# A minibinder against a Nocardia nuclear transport factor 2 family protein

## The starting design and how it sits

The starting design is a helical minibinder of 63 residues, set against a nuclear transport factor 2 family protein from an unclassified Nocardia. The target sequence may represent just one domain of that protein.

Target: MTATAQQRADIIDAATRLFWFIDIRDWDAFPGVFAEVVTLDYSSIWGGEPATVTPAQIRADWEKLIGSFDATQHLLGNHLVTVDGDHAELTAVFQAVHILANRFGSPRWTLGGTYRIGLHLVGGQWKVDSMVMTAQWADGNKDILTLASGGQRPAAA

Starting design: MVTDEDFFAYYREYRAPDGTKASIIEMLEIKYRFLEEHGVDESQLGLDSDELYDRANEALGYN

Folding the sequences together gives this model.
């Protein structure tokens, strides 16, 4: 269960690349962070049940939703990493800022909570195979999420 | 003081020029007009905008 220093660095880098590609909108690089089959559990914000999806499905839905904001910024920290053979789990806290200029109110909505990210080795690289996002608090104008989503839950979330 | 039901009653008076359901933008305009006219903020509403949109349009037969 104890990660080596190199394993910890590589696993944190894998999760960092995921959120980096989202925030810089590098949708060509984004799917490569994932394994072939991924479990996403964003039910804490959207309701419903976890989804089992492919990287192509994640890209399609997240590019649409995230691309509707003027900007997003994910800040993660307090990383804890465990490793068991070729499987790993990363937990972190996060704050995600969303910006969308609009005529109704503040352009900012911030979501805070935790991530539990599962990974496994594929060809010597750690690939994300599960994400559980637990929303704990939010601040600002939630209507920008409604504007960005068109009032609809993404299927891959 | 207002409720979600007060908003739904207000929303029922809305008529799109072409008879179709309000877009999400139009619903937000109606919501903020409702709040301003009643001198309250959105904390008085129990449902978020996604839920208000779905339920208001469902009540009018749009879905």
């Amino acid at each position: 269960m104890t990660a080596t220093a190199q394993q910890r660095a590589d696993i944190i880098d894998a999760a960092t690349r995921l959120f980096w590609f989202i925030d810089i909108r590098d949708w060509d690089a984004f799917p490569g962070v994932f394994a072939e089959v991924v479990t996403l559990d964003y039910s804490s914000i959207w309701g419903g049940e976890p989804a089992t999806v492919t990287p192509a499905q994640i890209r399609a839905d997240w590019e649409k939703l995230i691309g509707s904001f003027d900007a997003t910024q994910h800040l993660l920290g307090n990383h804890l990493v465990t490793v068991d053979g070729d499987h790993a789990e990363l937990t972190a806290v996060f704050q995600a800022v969303h910006i969308l200029a609009n005529r109704f109110g503040s352009p900012r909505w911030t979501l805070g909570g935790t991530y539990r990210i599962g990974l496994h080795l594929v060809g010597g690289q750690w690939k994300v195979d599960s994400m559980v996002m637990t929303a704990q608090w939010a601040d600002g104008n939630k209507d920008i999420l409604t504007l960005a989503s068109g009032g609809q839950r993404p299927a891959a979330a | 003081m207002v409720t979600d039901e007060d908003f739904f009653a207000y929303y029922r008076e809305y008529r799109a020029p072409d008879g179709t359901k309000a877009s999400i933008i139009e619903m937000l305009e109606i919501k903020y007009r409702f709040l301003e006219e009643h001198g309250v903020d959105e904390s008085q509403l129990g449902l978020d905008s996604d839920e208000l949109y779905d339920r208001a349009n469902e009540a009018l037969g749009y879905n």

All structures here are computer models, and every effect on binding is predicted from them rather than measured. Changes are always made to the binder, and residues numbered above 100 always belong to the target. Each variant is built from the incumbent, the best design so far, and compared with it.

Binder helix 2 lies across a short target helix and a nearby loop. Its Ile24 rests on Thr146, Ile25 on Leu147, and Leu28 against Phe104, Asp143 and Leu147. Glu29 forms a salt bridge with Arg103 and Lys31 forms one with Asp143, while Tyr32 touches Phe104 and hydrogen bonds to Asp143.

In the following binder loop, Glu42 sits near the like-charged Asp143 and Asp48 pairs with Lys142. On helix 3, Ser49 hydrogen bonds to Asp143 and Asp50 to Thr146.

## Helix 2, the Arg103 loop and Asp143

Ile25Glu is evaluated for its effect on binding, and the prediction is favorable. The isoleucine touches Leu147, whereas the glutamate lies against Arg103 and Phe104 and forms a salt bridge with the arginine. A second acid beside Arg103, joining Glu29, appears to be worth more than the lost hydrophobic contact. This variant becomes the incumbent.

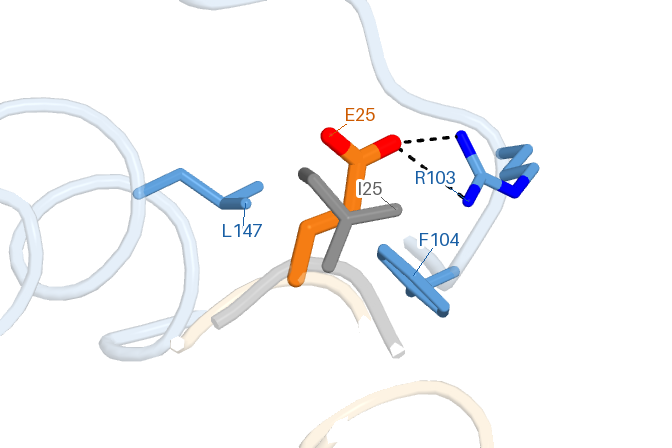
Ile25Glu with target Arg103, Phe104 and Leu147, showing the old side chain in gray, the new one in orange and target residues in blue. Only one of the repeated predictions is pictured each time, with dashes for its possible hydrogen bonds; the discussion ignores those that don't recur across predictions.

Glu25Asp, Glu29Val, Tyr32Arg and Asp48Ala, placed together in the incumbent, shift predicted binding sharply for the worse. The variant cannot be placed reliably on the target. It shortens one partner of Arg103, removes the other, replaces the ring beside Phe104 and gives up the salt bridge to Lys142. Any of these could contribute, and none is kept.

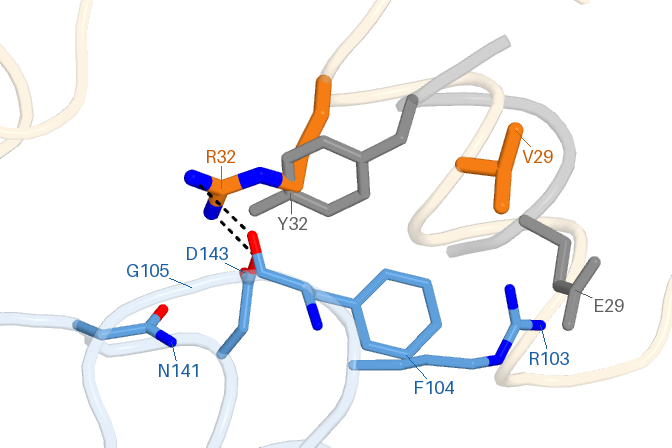
Tyr32Arg and Glu29Val with target Arg103, Phe104 and Asp143.

Predicted affinity following Lys31Tyr turns out far lower. The lysine pairs with Asp143, and with tyrosine there the model finds no dependable binding position. A bulky neutral ring cannot supply that charge pairing and may also fit poorly. Lys31 stays.

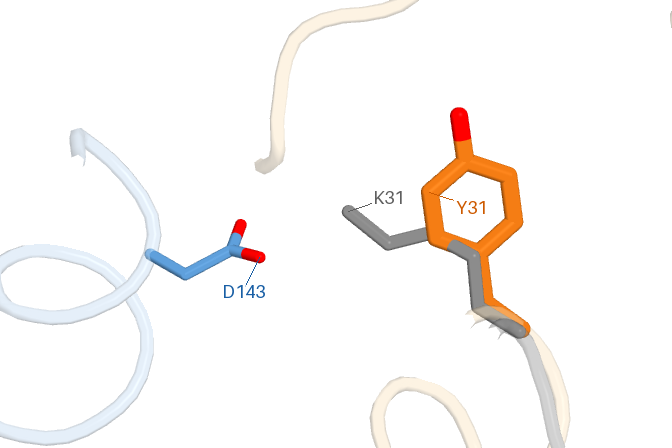
Lys31Tyr with target Asp143, the variant laid onto the earlier design's pose.

## Both helices around Thr146 and Leu147

What Ser49Glu and Asp50Glu produce together is much weaker predicted binding. The original residues hydrogen bond to Asp143 and Thr146 respectively, and the variant has no well-defined placement. Glutamate at 49 would bring a negative charge toward Asp143, a plausible cause, though the pair cannot be separated. Both are discarded.

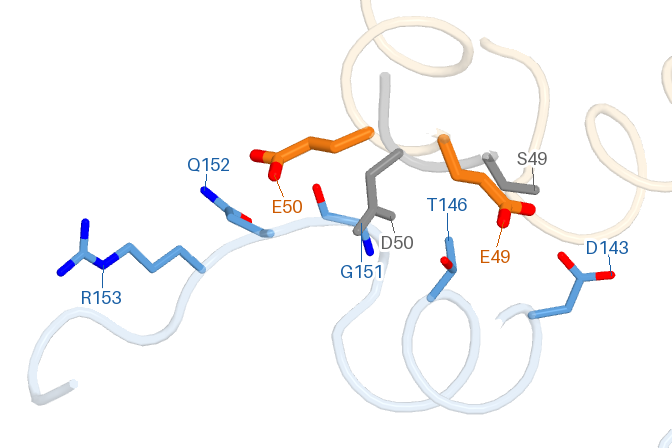
Asp50Glu and Ser49Glu with target Asp143, Thr146 and Gly151.

The variant with Ile24Val and Arg55Glu shows no clear gain or loss in predicted binding. Valine keeps the isoleucine's contacts with Thr146 and Gly150 and adds Leu147, while binder Tyr53 comes to touch Gly151. Position 55 has no persistent target contact with either residue. The smaller side chain seems to be tolerated at 24, but the incumbent stands.

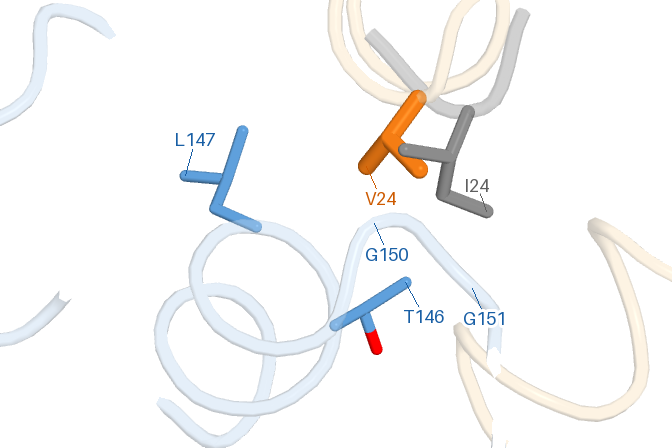
Ile24Val with target Thr146, Leu147 and Gly150.

Ala16Lys with Glu25Leu is evaluated next, and the computed call is unfavorable. Position 16, on helix 1, stays clear of the target. Leucine at 25 rests on Leu147, as the starting isoleucine does, and gives up Arg103 and Phe104. Losing the salt bridge is the likelier cause, and neither change is kept.

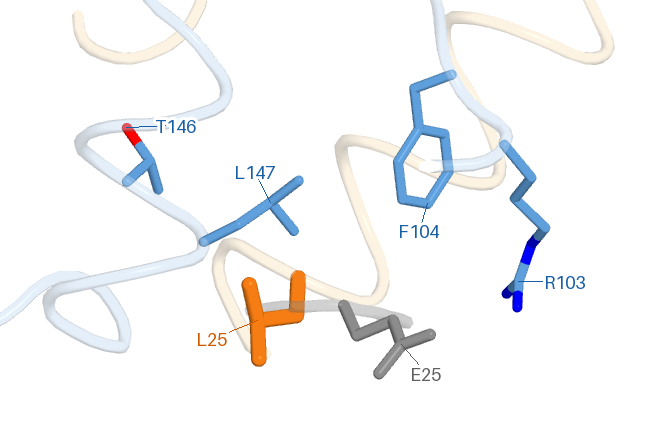
Glu25Leu with target Arg103, Phe104 and Leu147.

Ile24Met and Glu25Asn, introduced together, move predicted binding strongly in the unfavorable direction. The model cannot settle how this variant sits. Asparagine lacks the charge and reach that glutamate offers Arg103, and methionine puts a longer chain beside Thr146 and Gly150. Their shares of the loss are unknown, and the incumbent remains.

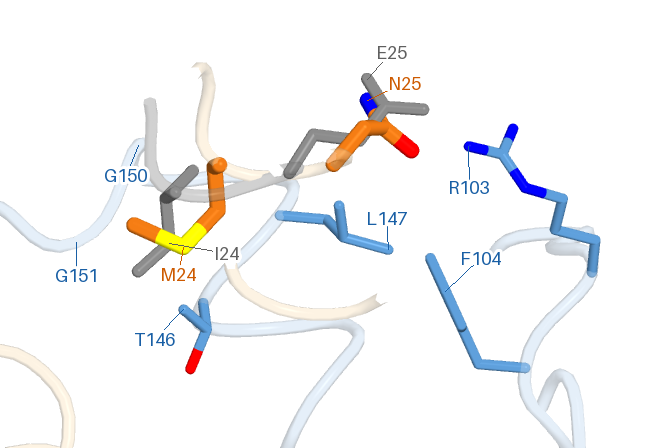
Ile24Met and Glu25Asn with target Arg103, Phe104, Thr146 and Gly150.

Modelled affinity after Ser49Ile comes out lower. Isoleucine still touches Thr146 but has no hydroxyl to offer Asp143, and a new contact between binder Ile24 and Leu147 does not compensate. A small hydrogen bond donor appears to suit this spot beside a carboxylate, so Ser49 stays.

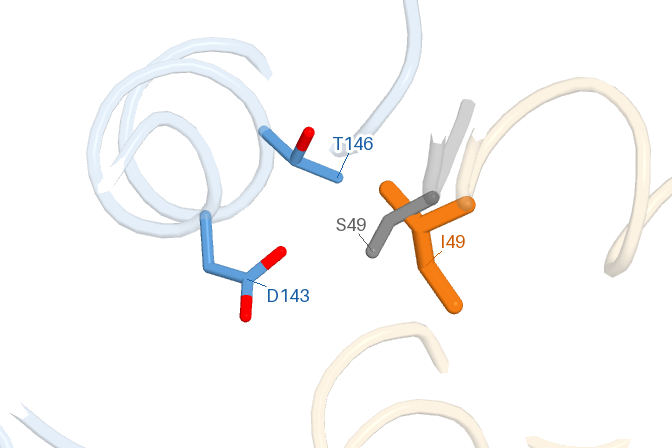
Ser49Ile with target Asp143 and Thr146.

What Ile24Thr and Glu25Gln yield is weaker predicted binding. Threonine touches Thr146, Leu147 and Gly150 and adds a hydrogen bond to the Gly150 backbone. Glutamine keeps Phe104 but loses Arg103. Since glutamine is nearly the same shape as glutamate, the result suggests that charge matters at 25, although the threonine could share the blame. The pair is set aside.

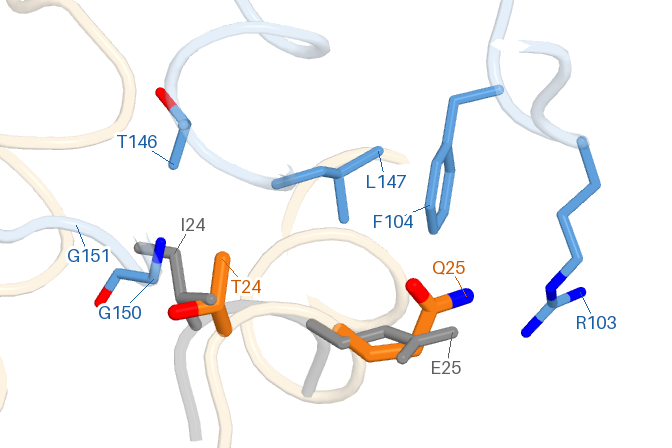
Ile24Thr and Glu25Gln with target Arg103, Phe104, Thr146 and Gly150.

## Positions 24, 25 and 50 and the surface near Gly151

The variant with Asp50Ala and Ala59Arg is a keeper, predicted to bind better. Alanine loses the aspartate's hydrogen bond to Thr146 and only grazes Thr146 and Gly151, while position 59 has no lasting target contact before or after. The contacts do not explain the gain. Removing a partly buried acid could help, as could the more positive net charge. Both changes enter the incumbent.

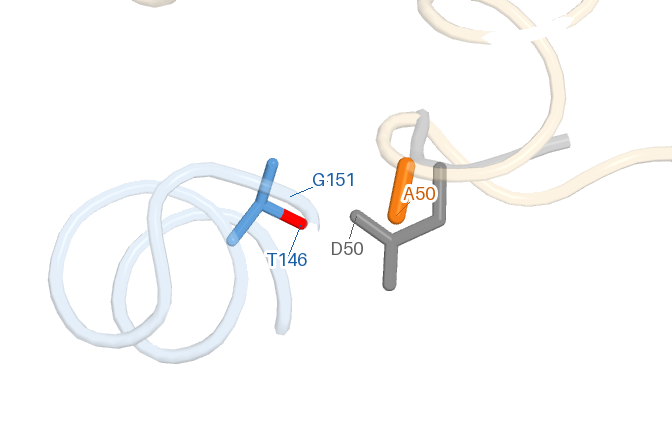
Asp50Ala with target Thr146 and Gly151.

Glu25Ile with Ala50Asp receives an unfavorable prediction. The binder shifts on the target, with Ile25 against Leu147 and Gly151 and Asp50 forming salt bridges to Lys142 and Arg153. Binder Ile24 and Tyr53 also reach Arg153. These new contacts apparently do not make up for restoring the two starting residues and losing the pairing of Glu25 with Arg103. The incumbent is unchanged.

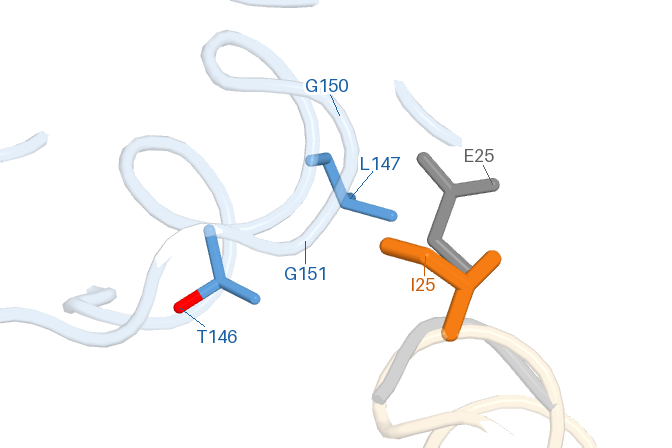
Glu25Ile with target Leu147 and Gly151, the old binder laid onto the new pose.

Ile24Thr and Glu25Arg, placed in the incumbent, shift expected binding far in the wrong direction. Threonine keeps the isoleucine's contacts and again hydrogen bonds to the Gly150 backbone. Arginine leaves Arg103 and Phe104 for Leu147. Replacing a salt bridge with a like charge probably accounts for much of the loss, and neither change is carried forward.

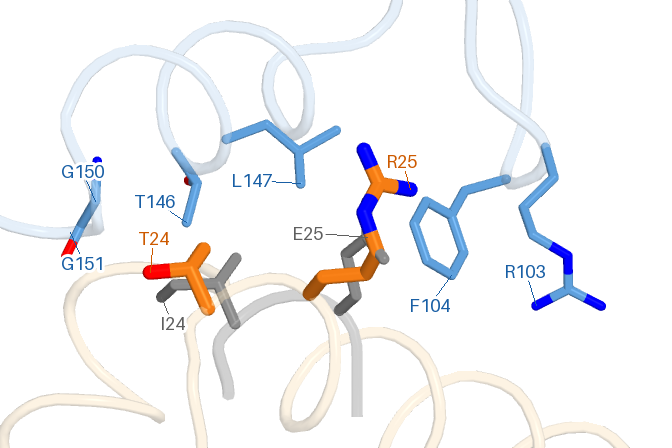
Ile24Thr and Glu25Arg with target Arg103, Phe104, Leu147 and Gly150.

Predicted affinity following Ile24Thr and Ala50Met turns out higher. Threonine loses Leu147, stays against Thr146 and Gly150, and this time hydrogen bonds to the Thr146 backbone. Methionine extends to the target's Trp46, Leu145 and Thr146, and binder Tyr53 touches Gly151. Covering a hydrophobic patch beyond alanine's reach is an attractive explanation, but methionine is not tested alone. This variant takes over as the incumbent.

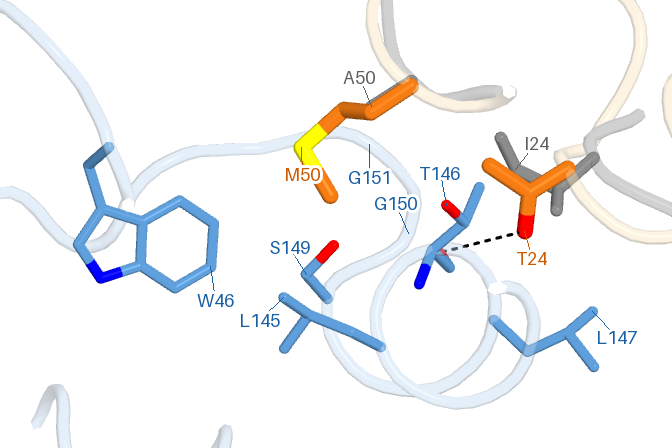
Ile24Thr and Ala50Met with target Trp46, Leu145, Thr146 and Gly150.

What Thr24Gln and Ser49Lys produce is much weaker modelled binding, and no trustworthy arrangement of the complex emerges. Both replace short hydroxyl side chains, bonded to the Thr146 backbone and to Asp143 respectively, with long ones. Lysine could in principle pair with Asp143, so crowding at one or both positions may be the problem. Both are dropped.

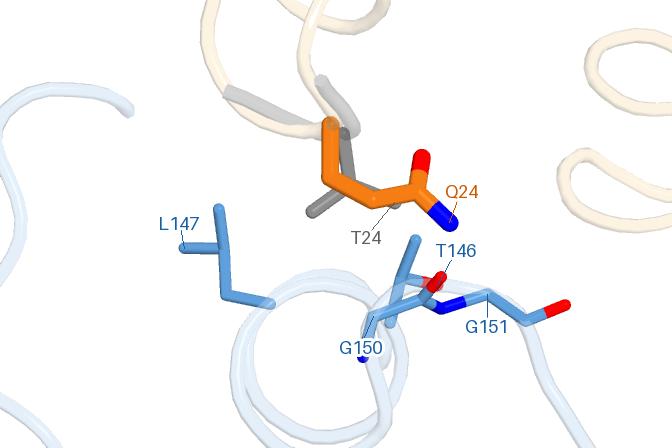
Thr24Gln with target Thr146, Leu147 and Gly150.

The variant combining Ala16Lys, Pro17Lys, Thr24Val and Arg55Glu is one to keep, with better predicted binding. Valine, similar in shape to threonine, trades the backbone hydrogen bond for contact with Leu147, and binder Met50 gains Gly151. Positions 16, 17 and 55 make no sustained target contact. Nonpolar packing at 24 may help, but Ile24Val with Arg55Glu is neutral in an earlier incumbent, and no single change can take the credit. All four are carried forward.

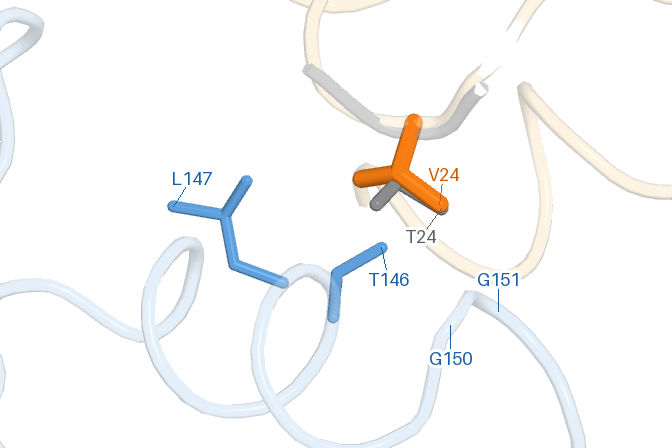
Thr24Val with target Thr146, Leu147 and Gly150.

## Positions 31 and 32 beside Asp143

Lys31Asn is evaluated alone, and the predicted effect on binding is unfavorable. The short, neutral asparagine loses the salt bridge to Asp143 and holds no other target contact. Binder Ser49 and Met50 gain hydrogen bonds to Thr146, but these do not compensate. Together with Lys31Tyr, this suggests that Asp143 needs a positive partner here, and the lysine is retained.

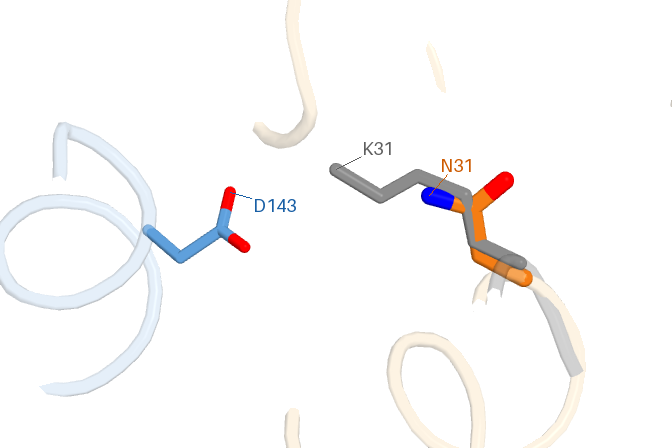
Lys31Asn with target Asp143.

Tyr32Gln, placed in the incumbent, leaves predicted binding about where it was. Tyrosine lies against Phe104 and Asp143 and hydrogen bonds to the latter, whereas glutamine only brushes Phe104. The contacts do not explain this tolerance, though Lys31 and Ser49 may already satisfy Asp143. With no gain, Tyr32 stays.

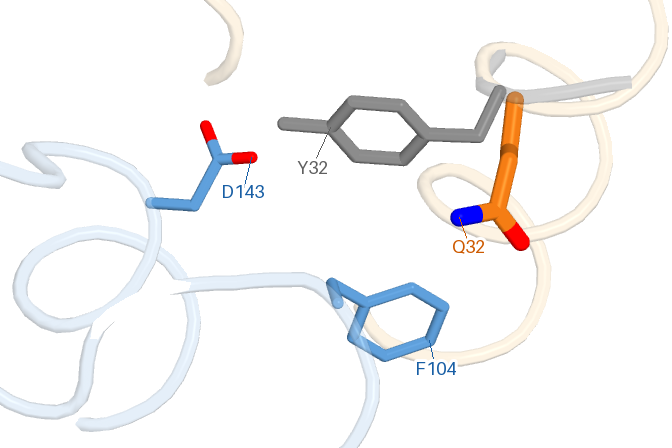
Tyr32Gln with target Phe104 and Asp143.

## The interface as a whole

The best design overall carries Ala16Lys, Pro17Lys, Ile24Val, Ile25Glu, Asp50Met, Arg55Glu and Ala59Arg relative to the start. It is predicted to bind far better than the starting design, and its interface is modelled with confidence.

Final design: MVTDEDFFAYYREYRKKDGTKASVEEMLEIKYRFLEEHGVDESQLGLDSMELYDEANERLGYN

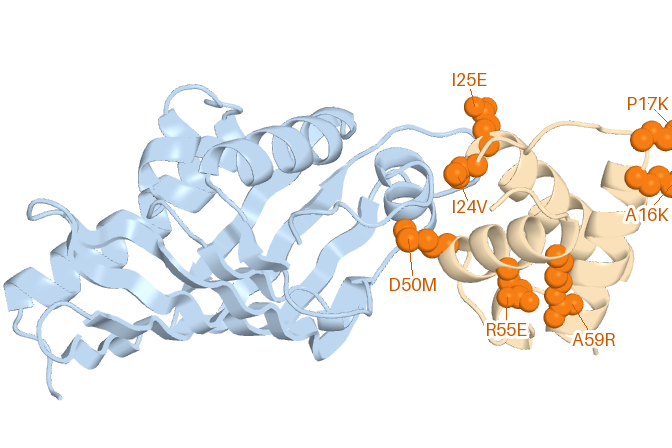
The whole final complex, with the target in pale blue, the binder in pale orange and side chains that differ from the start as orange spheres.

The predictions favor a binder that matches the target's charges on either side of a nonpolar center. Single changes give the clearest support to three binder residues: glutamate at 25 for Arg103, lysine at 31 for Asp143, and serine at 49 as a small hydrogen bond donor to the same aspartate. Glu29 and Asp48 add salt bridges to Arg103 and Lys142, although neither is tested alone.

In the center, binder Leu28, which is never varied, covers Phe104 and Leu147. The favored designs have a compact, beta-branched residue at 24 against Thr146 and Gly150, and the best have methionine at 50 reaching the target's Trp46 and Leu145. Position 32 tolerates glutamine in place of its ring, and the value of the changes away from the interface remains unresolved.

The predictions argue against neutral or positive residues at 25, loss of the positive charge at 31, and larger side chains at 49. Long, flexible residues at 24 also look risky, though they appear only alongside other changes.